Biochemist: The target is the molybdopterin synthase sulfur carrier subunit from a Euryarchaeota archaeon.

Target sequence: MGEDSEYHRAIKVKLLLFGSIAEIFGRKNLEVAVEYGTTVNQLISRFHLSDKILSGIKIAVEGQIIDDLDIQLRDSSEIALMPPFSGG

Starting nanobody, numbered sequentially: EVQLVESGGGLVQAGGSLRLSCAASGFTVSGSLNYWYRQAPGKEREWVAAIYVGGITDYADSVKGRFTISRDNSKNTVYLQMNSLKPEDTAVYYCNVRVITESDIAEEYWGQGTQVTVSS

Backbone model:
């Protein structure tokens, strides 16, 4: 049956959550299991965050800020979600 | 075991109000991402409102200013206060939750739905 093949395709990624994003999730770090081939956009959409929350957010994958959210995740990828903030 | 039980739906005249409740068990609502969705006949299910772990709320444009999502942590219950109801608000309303486990995995659950019918 196909159940074993789906399990073998699972990967784990780390969300690093900052500022107001951390308040939304109630934690600063979250490890999420996703299917191989999941994109950054698909991962974020899983949590149904509104445009209000996502407005001005910066996203980094492995420490590099990205504009293309269709980048596919790899096992152990680190994804930072950073609200717009200029510390004084 | 996780359970979500909606209540509070019914028939109401346009301009009226209803309060929906989503009683939760098997997790704490304050530690979870909580949502209301609705589905009118012949339409796709649509997001209505959210209340997040930190208490921040958000709403679909079509209900903003008329609907308020809230929670009562002592009763482990999420509410949707619906004011100034219109016939286009007629739908089955569902509560939905993303429970974040100790293994940091988000697990999705749906309630059974409660019917809201707004007549002119």
């Amino acid at each position: 049956m196909g159940e074993d093949s789906e399990y073998h395709r699972a990967i784990k990624v780390k969300l690093l959550l900052f500022g107001s994003i951390a308040e939304i999730f109630g934690r600063k770090n979250l490890e999420v299991a996703v299917e191989y081939g999941t994109t950054v956009n698909q991962l974020i959409s899983r949590f149904h965050l509104s445009d209000k929350i996502l407005s001005g957010i910066k996203i980094a994958v492995e420490g590099q800020i990205i504009d293309d959210l269709d980048i596919q995740l790899r096992d152990s990828s680190e994804i930072a979600l950073m609200p717009p903030f200029s510390g004084g | 075991e996780v359970q979500l039980v909606e209540s509070g739906g019914g028939l109401v005249q346009a301009g009226g109000s209803l309060r929906l409740s989503c009683a939760a068990s098997g997790f704490t609502v304050s530690g979870s991402l909580n949502y209301w969705y609705r589905q009118a006949p012949g339409k796709e299910r649509e997001w209505v409102a959210a209340i997040y772990v930190g208490g921040i709320t958000d709403y679909a444009d079509s209900v903003k200013g008329r609907f308020t999502i809230s929670r009562d942590n002592s009763k482990n219950t999420v509410y949707l206060q619906m004011n100034s109801l219109k016939p286009e608000d007629t739908a089955v309303y569902y509560c939905n939750v993303r429970v974040i486990t100790e293994s940091d995995i988000a697990e999705e659950y749906w309630g059974q739905g409660t019917q809201v019918t707004v007549s002119s």

Structural biologist: All structures and outcomes here are computed rather than measured.

Biochemist: What does V53Y do in the nanobody's CDR2?

Structural biologist: It scores level with the starting design, which stays the running best. Like valine, tyrosine makes a backbone hydrogen bond with target Ile24 and rests against Phe25 and Gly26. The larger ring adds no new partner.

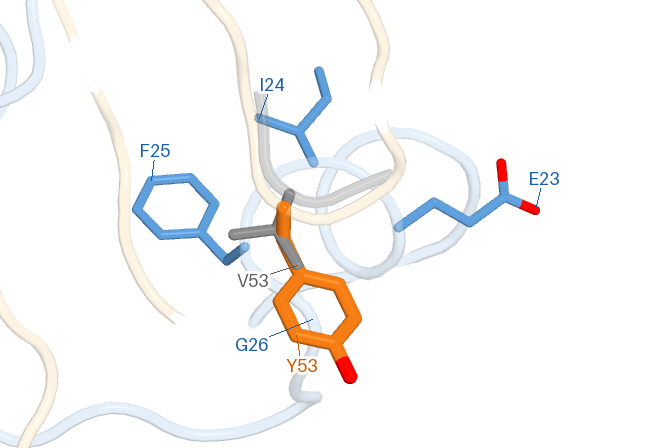
V53Y beside target Glu23, Ile24, Phe25 and Gly26, with the old side chain gray, the new one orange and target residues blue. Each close-up shows one of several predicted models, with close polar atoms joined by dashes; the discussion ignores those that don't recur across predictions.

Biochemist: And T101S, in CDR3?

Structural biologist: It is predicted to be tolerated, with no gain, and is set aside. Either residue only grazes target Arg27, so the lost methyl group probably has little to do.

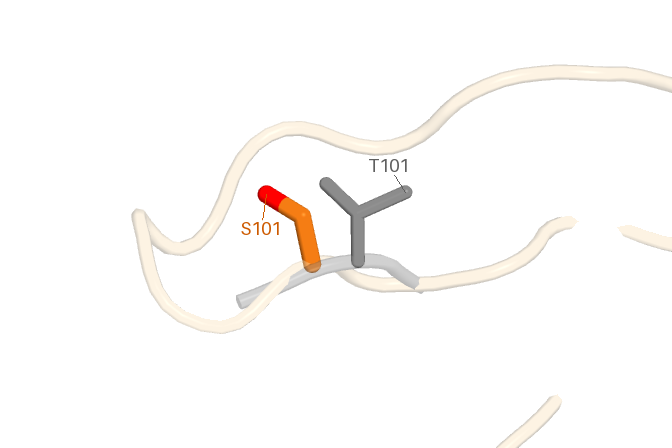
T101S, with no target residue near enough to draw.

Biochemist: How does Y52S fare in CDR2?

Structural biologist: It is a poorer predicted binder, so tyrosine stays. The ring lies against target Ile24, Leu49 and Ile53, a hydrophobic patch that a small polar serine is unlikely to cover. The mutant has no reliable pose, so its contacts are uncertain.

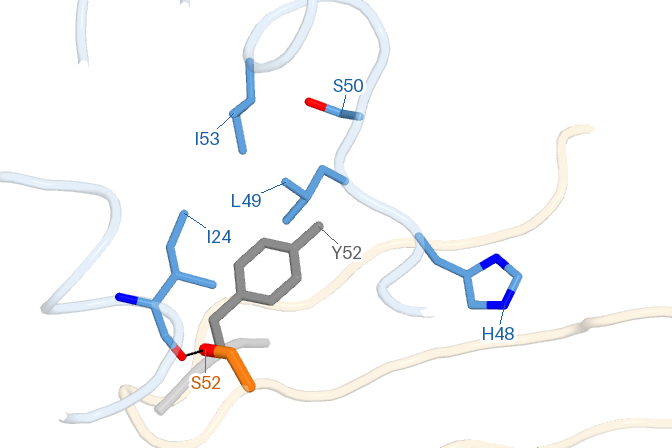
Y52S with target Ile24, His48, Leu49, Ser50 and Ile53.

Biochemist: What about I105T in CDR3?

Structural biologist: It scores above the starting design and becomes the running best. Isoleucine hardly reaches target Glu31, whereas threonine hydrogen-bonds to it, plausibly because a hydroxyl suits an acidic neighbor. Binder Ala106 gains a backbone bond with Glu31 too. Elsewhere, binder Trp47 meets target His48 and binder Asp58 bonds to the backbone of target Ser50, while binder Asp104 loses touch with target Leu30.

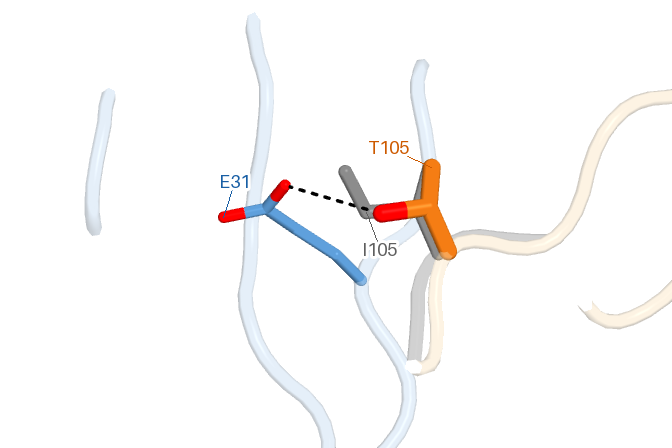
I105T near target Glu31, with the old binder overlaid on the new pose.

Biochemist: What happens with G54S in CDR2?

Structural biologist: This mutant is inferior by the score and is dropped. Glycine only brushes target Glu23 and Ile24, while serine settles against Glu23 and hydrogen-bonds to its backbone. Those added contacts don't explain the decline.

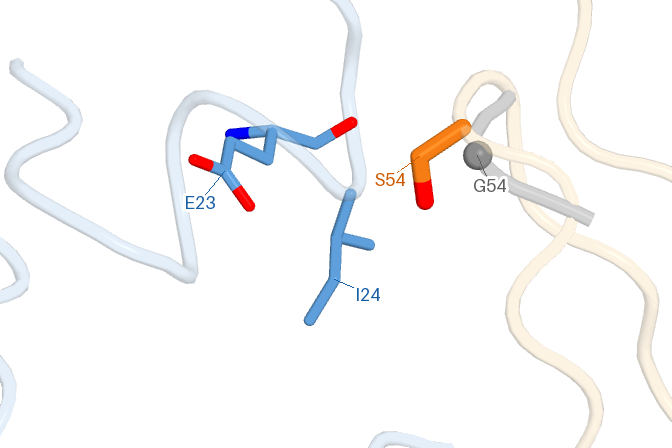
G54S beside target Glu23 and Ile24.

Biochemist: And D104I in CDR3?

Structural biologist: It is predicted to destabilize the complex, so aspartate stays. Asp104 forms a salt bridge with target Arg27 and a backbone bond with Glu31. With isoleucine the pose shifts, and the residue instead lies against target Ala33, Val34 and Glu35, with a backbone bond to Arg46. Some contacts appear elsewhere, but binder Leu33, Tyr35 and Tyr37 lose contacts with target Phe25, Phe47 and His48, respectively. The charge pair may help hold the nanobody in register.

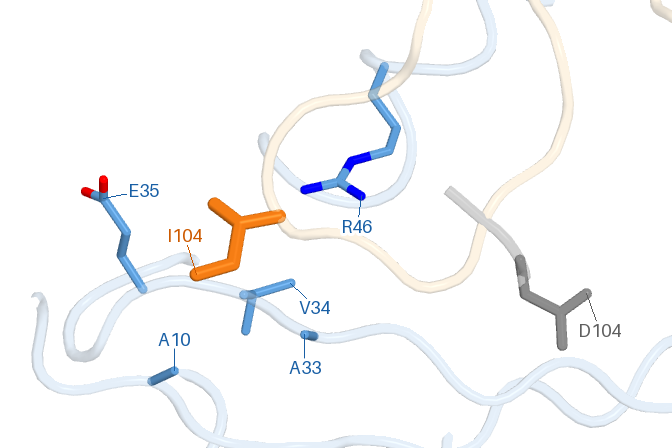
D104I with target Ala10, Ala33, Val34, Glu35 and Arg46, the old binder overlaid on the new pose.

Biochemist: What does T105K do?

Structural biologist: It scores about the same as the running best, and threonine is retained. Lysine replaces the hydrogen bond to target Glu31 with a salt bridge, but also comes near target Lys12. Attraction and repulsion may roughly cancel.

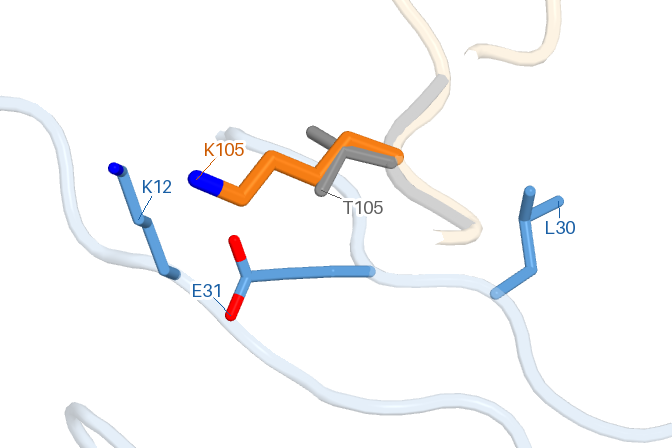
T105K with target Lys12, Leu30 and Glu31.

Biochemist: How about G54D?

Structural biologist: It is predicted to be damaging and is not kept. Aspartate presses against target Glu23 and Ile24, which glycine scarcely touches, bringing two negative charges together. That repulsion may outweigh the new contacts of binder Tyr37 with target His48 and binder Tyr52 with target Ile53.

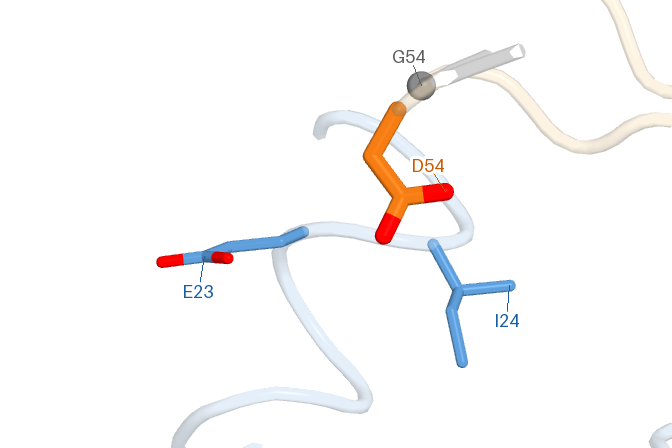
G54D beside target Glu23 and Ile24.

Biochemist: What comes of D58N in CDR2?

Structural biologist: It is a far better predicted binder, and the running best is now I105T/D58N. Both residues sit against target Ser50, but the hydrogen bond moves from the backbone of Ser50 to that of His48. Asparagine's neutral amide can donate a bond to a backbone carbonyl, which aspartate normally cannot, and may be easier to bury. The gain comes although binder Arg98 loses contact with target Phe47.

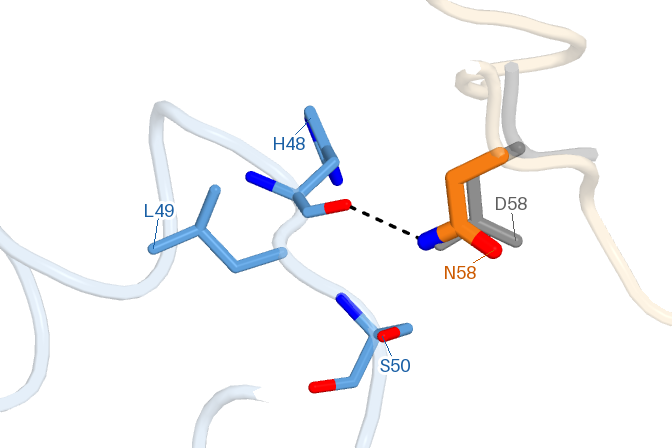
D58N with target His48, Leu49 and Ser50.

Biochemist: And G31N, in CDR1?

Structural biologist: The score hardly moves, so glycine stays. Neither residue makes a lasting contact with the target, which probably leaves the amide with nothing to contribute.

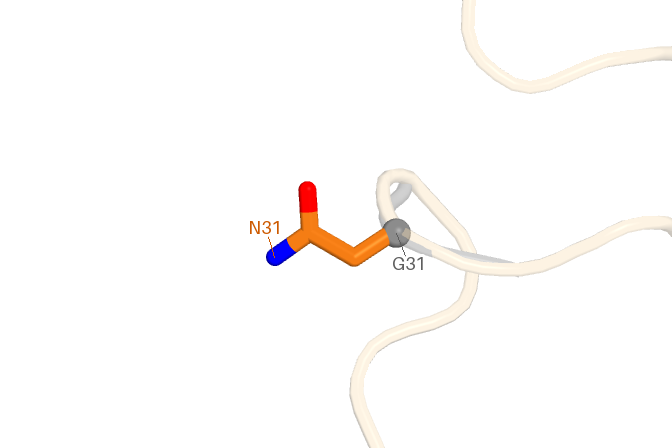
G31N, with no target residue close enough to show.

Biochemist: What about N58W?

Structural biologist: It scores far below the running best and is discarded. Asparagine bonds to the backbone of target His48 and fits against Ser50, whereas the tryptophan mutant cannot be placed with confidence. The bulky indole may be too large for this polar spot.

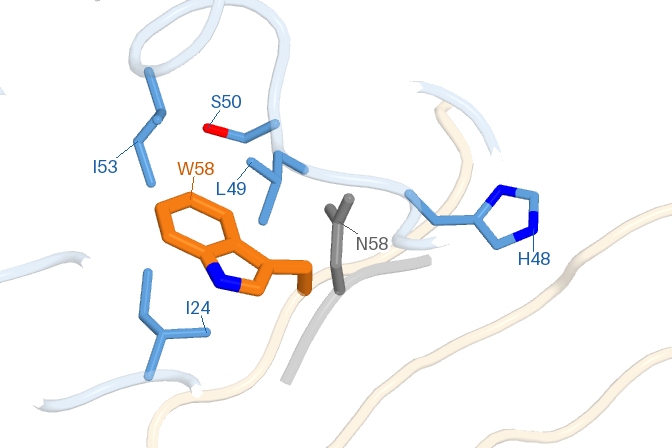
N58W with target Ile24, His48, Leu49, Ser50 and Ile53.

Biochemist: How does G54S fare now that the binder carries Asn58?

Structural biologist: Here it is predicted to be advantageous, making I105T/D58N/G54S the running best. In place of glycine's faint contacts, serine rests on target Ile24 and makes a backbone bond with it. In the earlier mutant it engaged Glu23. The two backgrounds differ only by D58N, so that mutation may alter how CDR2 sits, and with it what serine can offer.

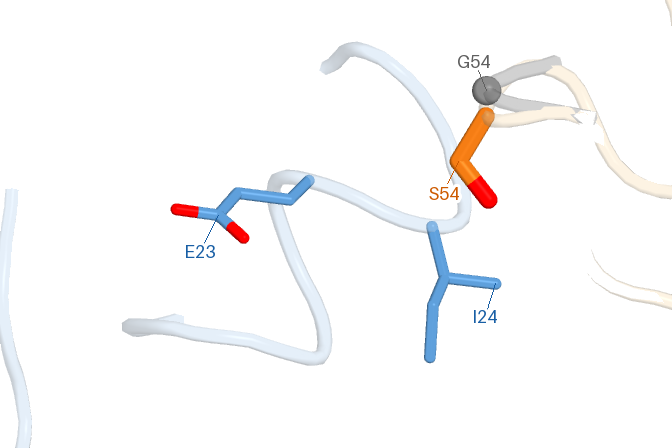
G54S in the Asn58 background, beside target Glu23 and Ile24.

Biochemist: What does R98Y do in CDR3?

Structural biologist: It is neither superior nor inferior by the score, and arginine stays. A hydrogen bond to the backbone of target Arg46 gives way to ring packing against Phe47, and binder Thr105 loses its bond to target Glu31. It looks like an even trade.

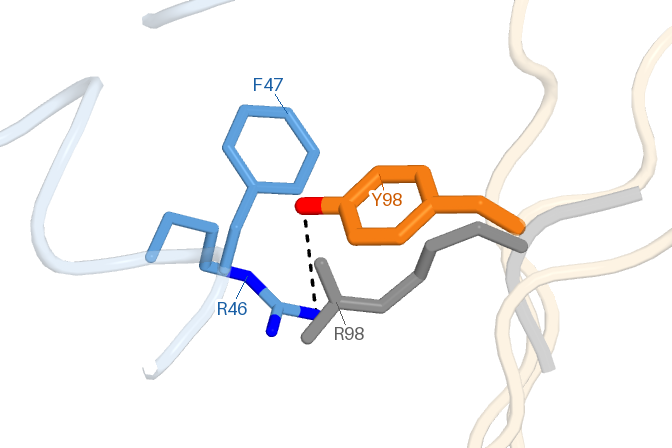
R98Y with target Arg46 and Phe47.

Biochemist: And Y52G?

Structural biologist: It is predicted to destabilize the complex severely and is dropped. Tyrosine now covers target Ile24 and Leu49 and hydrogen-bonds to the backbone of Phe47 and His48, while glycine merely skims Ile24. Binder Leu33 picks up contact with target Ile24, but binder Ser54 slips to target Glu23 and binder Thr105 lets go of target Glu31. Together with Y52S, this suggests that the tyrosine anchors the interface.

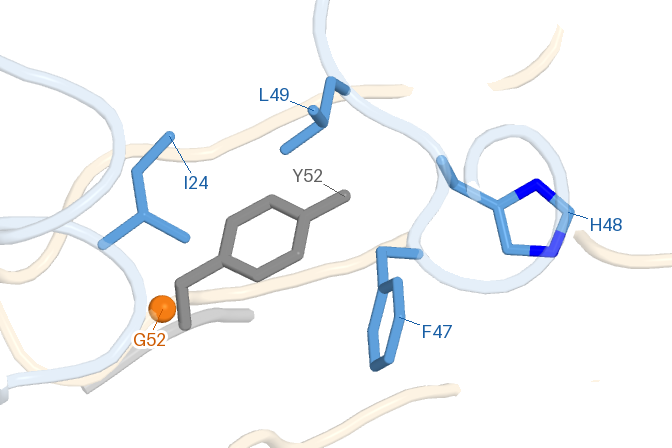
Y52G with target Ile24, Phe47, His48 and Leu49.

Biochemist: What happens with S54T?

Structural biologist: This mutant scores below the running best, so serine stays. The packing and backbone bond with target Ile24 disappear, and threonine leans on Glu23 instead. Its extra methyl group may prevent the close fit that serine achieves in this background.

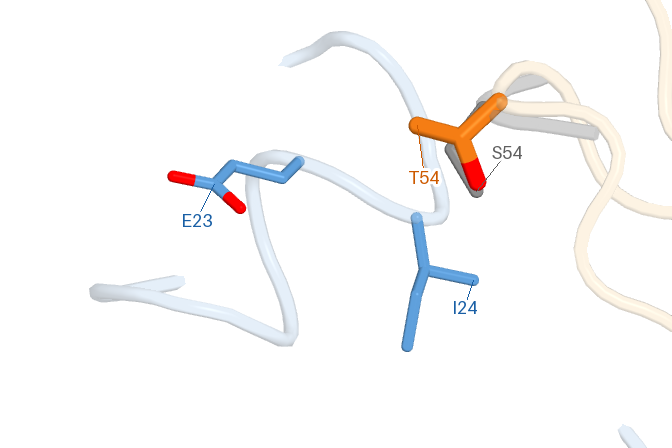
S54T beside target Glu23 and Ile24.

Biochemist: How about V53L?

Structural biologist: It is a much poorer predicted binder and is set aside. Leucine keeps the backbone bond with target Ile24 and the contact with Phe25, but loses Gly26. That seems little for so large a drop. Size alone is an unlikely cause, since tyrosine was tolerated in the starting design, so shape may matter.

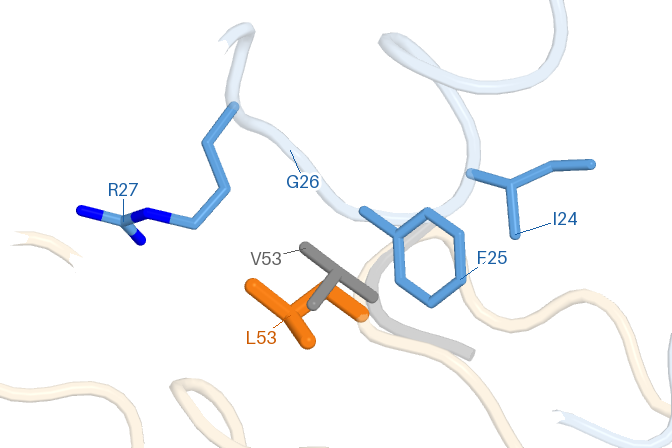
V53L with target Ile24, Phe25, Gly26 and Arg27.

Biochemist: And V53A?

Structural biologist: It is predicted to be damaging, so valine stays. Alanine has only glancing contact with target Ile24, Phe25 and Gly26, and valine's backbone bond with Ile24 is gone. Binder Ser54 gains a bond to the backbone of target Ile24, apparently too little to compensate. A lone methyl is probably too small for this site.

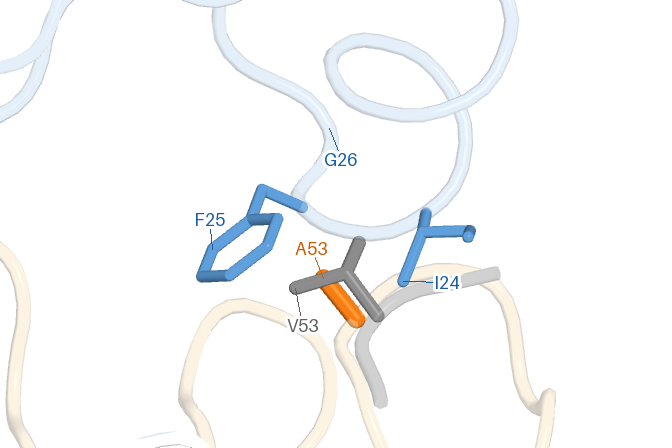
V53A with target Ile24, Phe25 and Gly26.

Biochemist: Which design is best overall?

Structural biologist: The I105T/D58N/G54S mutant, a far better predicted binder than the start, with a confidently modelled interface.

Its sequence: EVQLVESGGGLVQAGGSLRLSCAASGFTVSGSLNYWYRQAPGKEREWVAAIYVSGITNYADSVKGRFTISRDNSKNTVYLQMNSLKPEDTAVYYCNVRVITESDTAEEYWGQGTQVTVSS

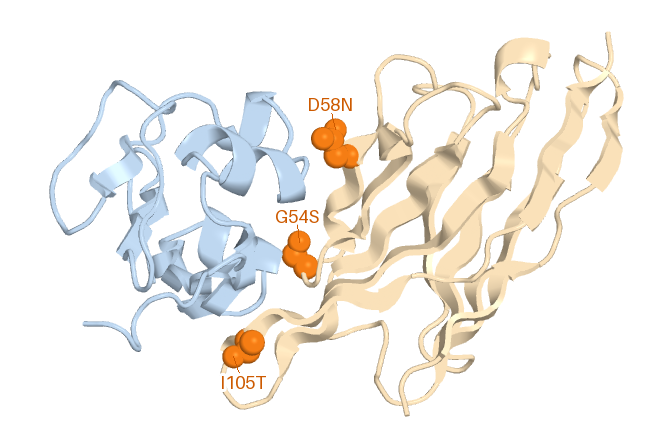
The whole final complex, with the target pale blue, the binder pale orange and side chains that differ from the start as orange spheres.

Biochemist: So what does this target want from a binder?

Structural biologist: The predictions favor a closely fitted CDR2. They prefer tyrosine at binder position 52, covering target Ile24 and Leu49 while bonding to nearby backbone, and a compact neutral amide at 58, bonding to the backbone of target His48. Valine at 53 suits target Phe25 and Gly26. Serine at 54 suits target Ile24, though it helps only once Asn58 is present.

In CDR3 they favor aspartate at 104, opposite target Arg27, and a polar partner for target Glu31 at 105, where threonine and lysine do about equally well. Binder Leu33, Tyr35, Tyr37 and Trp47 together contact target Phe25, Phe47 and His48, but their preferences are untested. Binder positions 31, 98 and 101 accept the replacements tried without gain.

The predictions argue against shrinking binder Tyr52, using leucine or alanine at 53, placing aspartate or threonine at 54, putting a bulky ring at 58, or trading the charge at 104 for a hydrophobic side chain.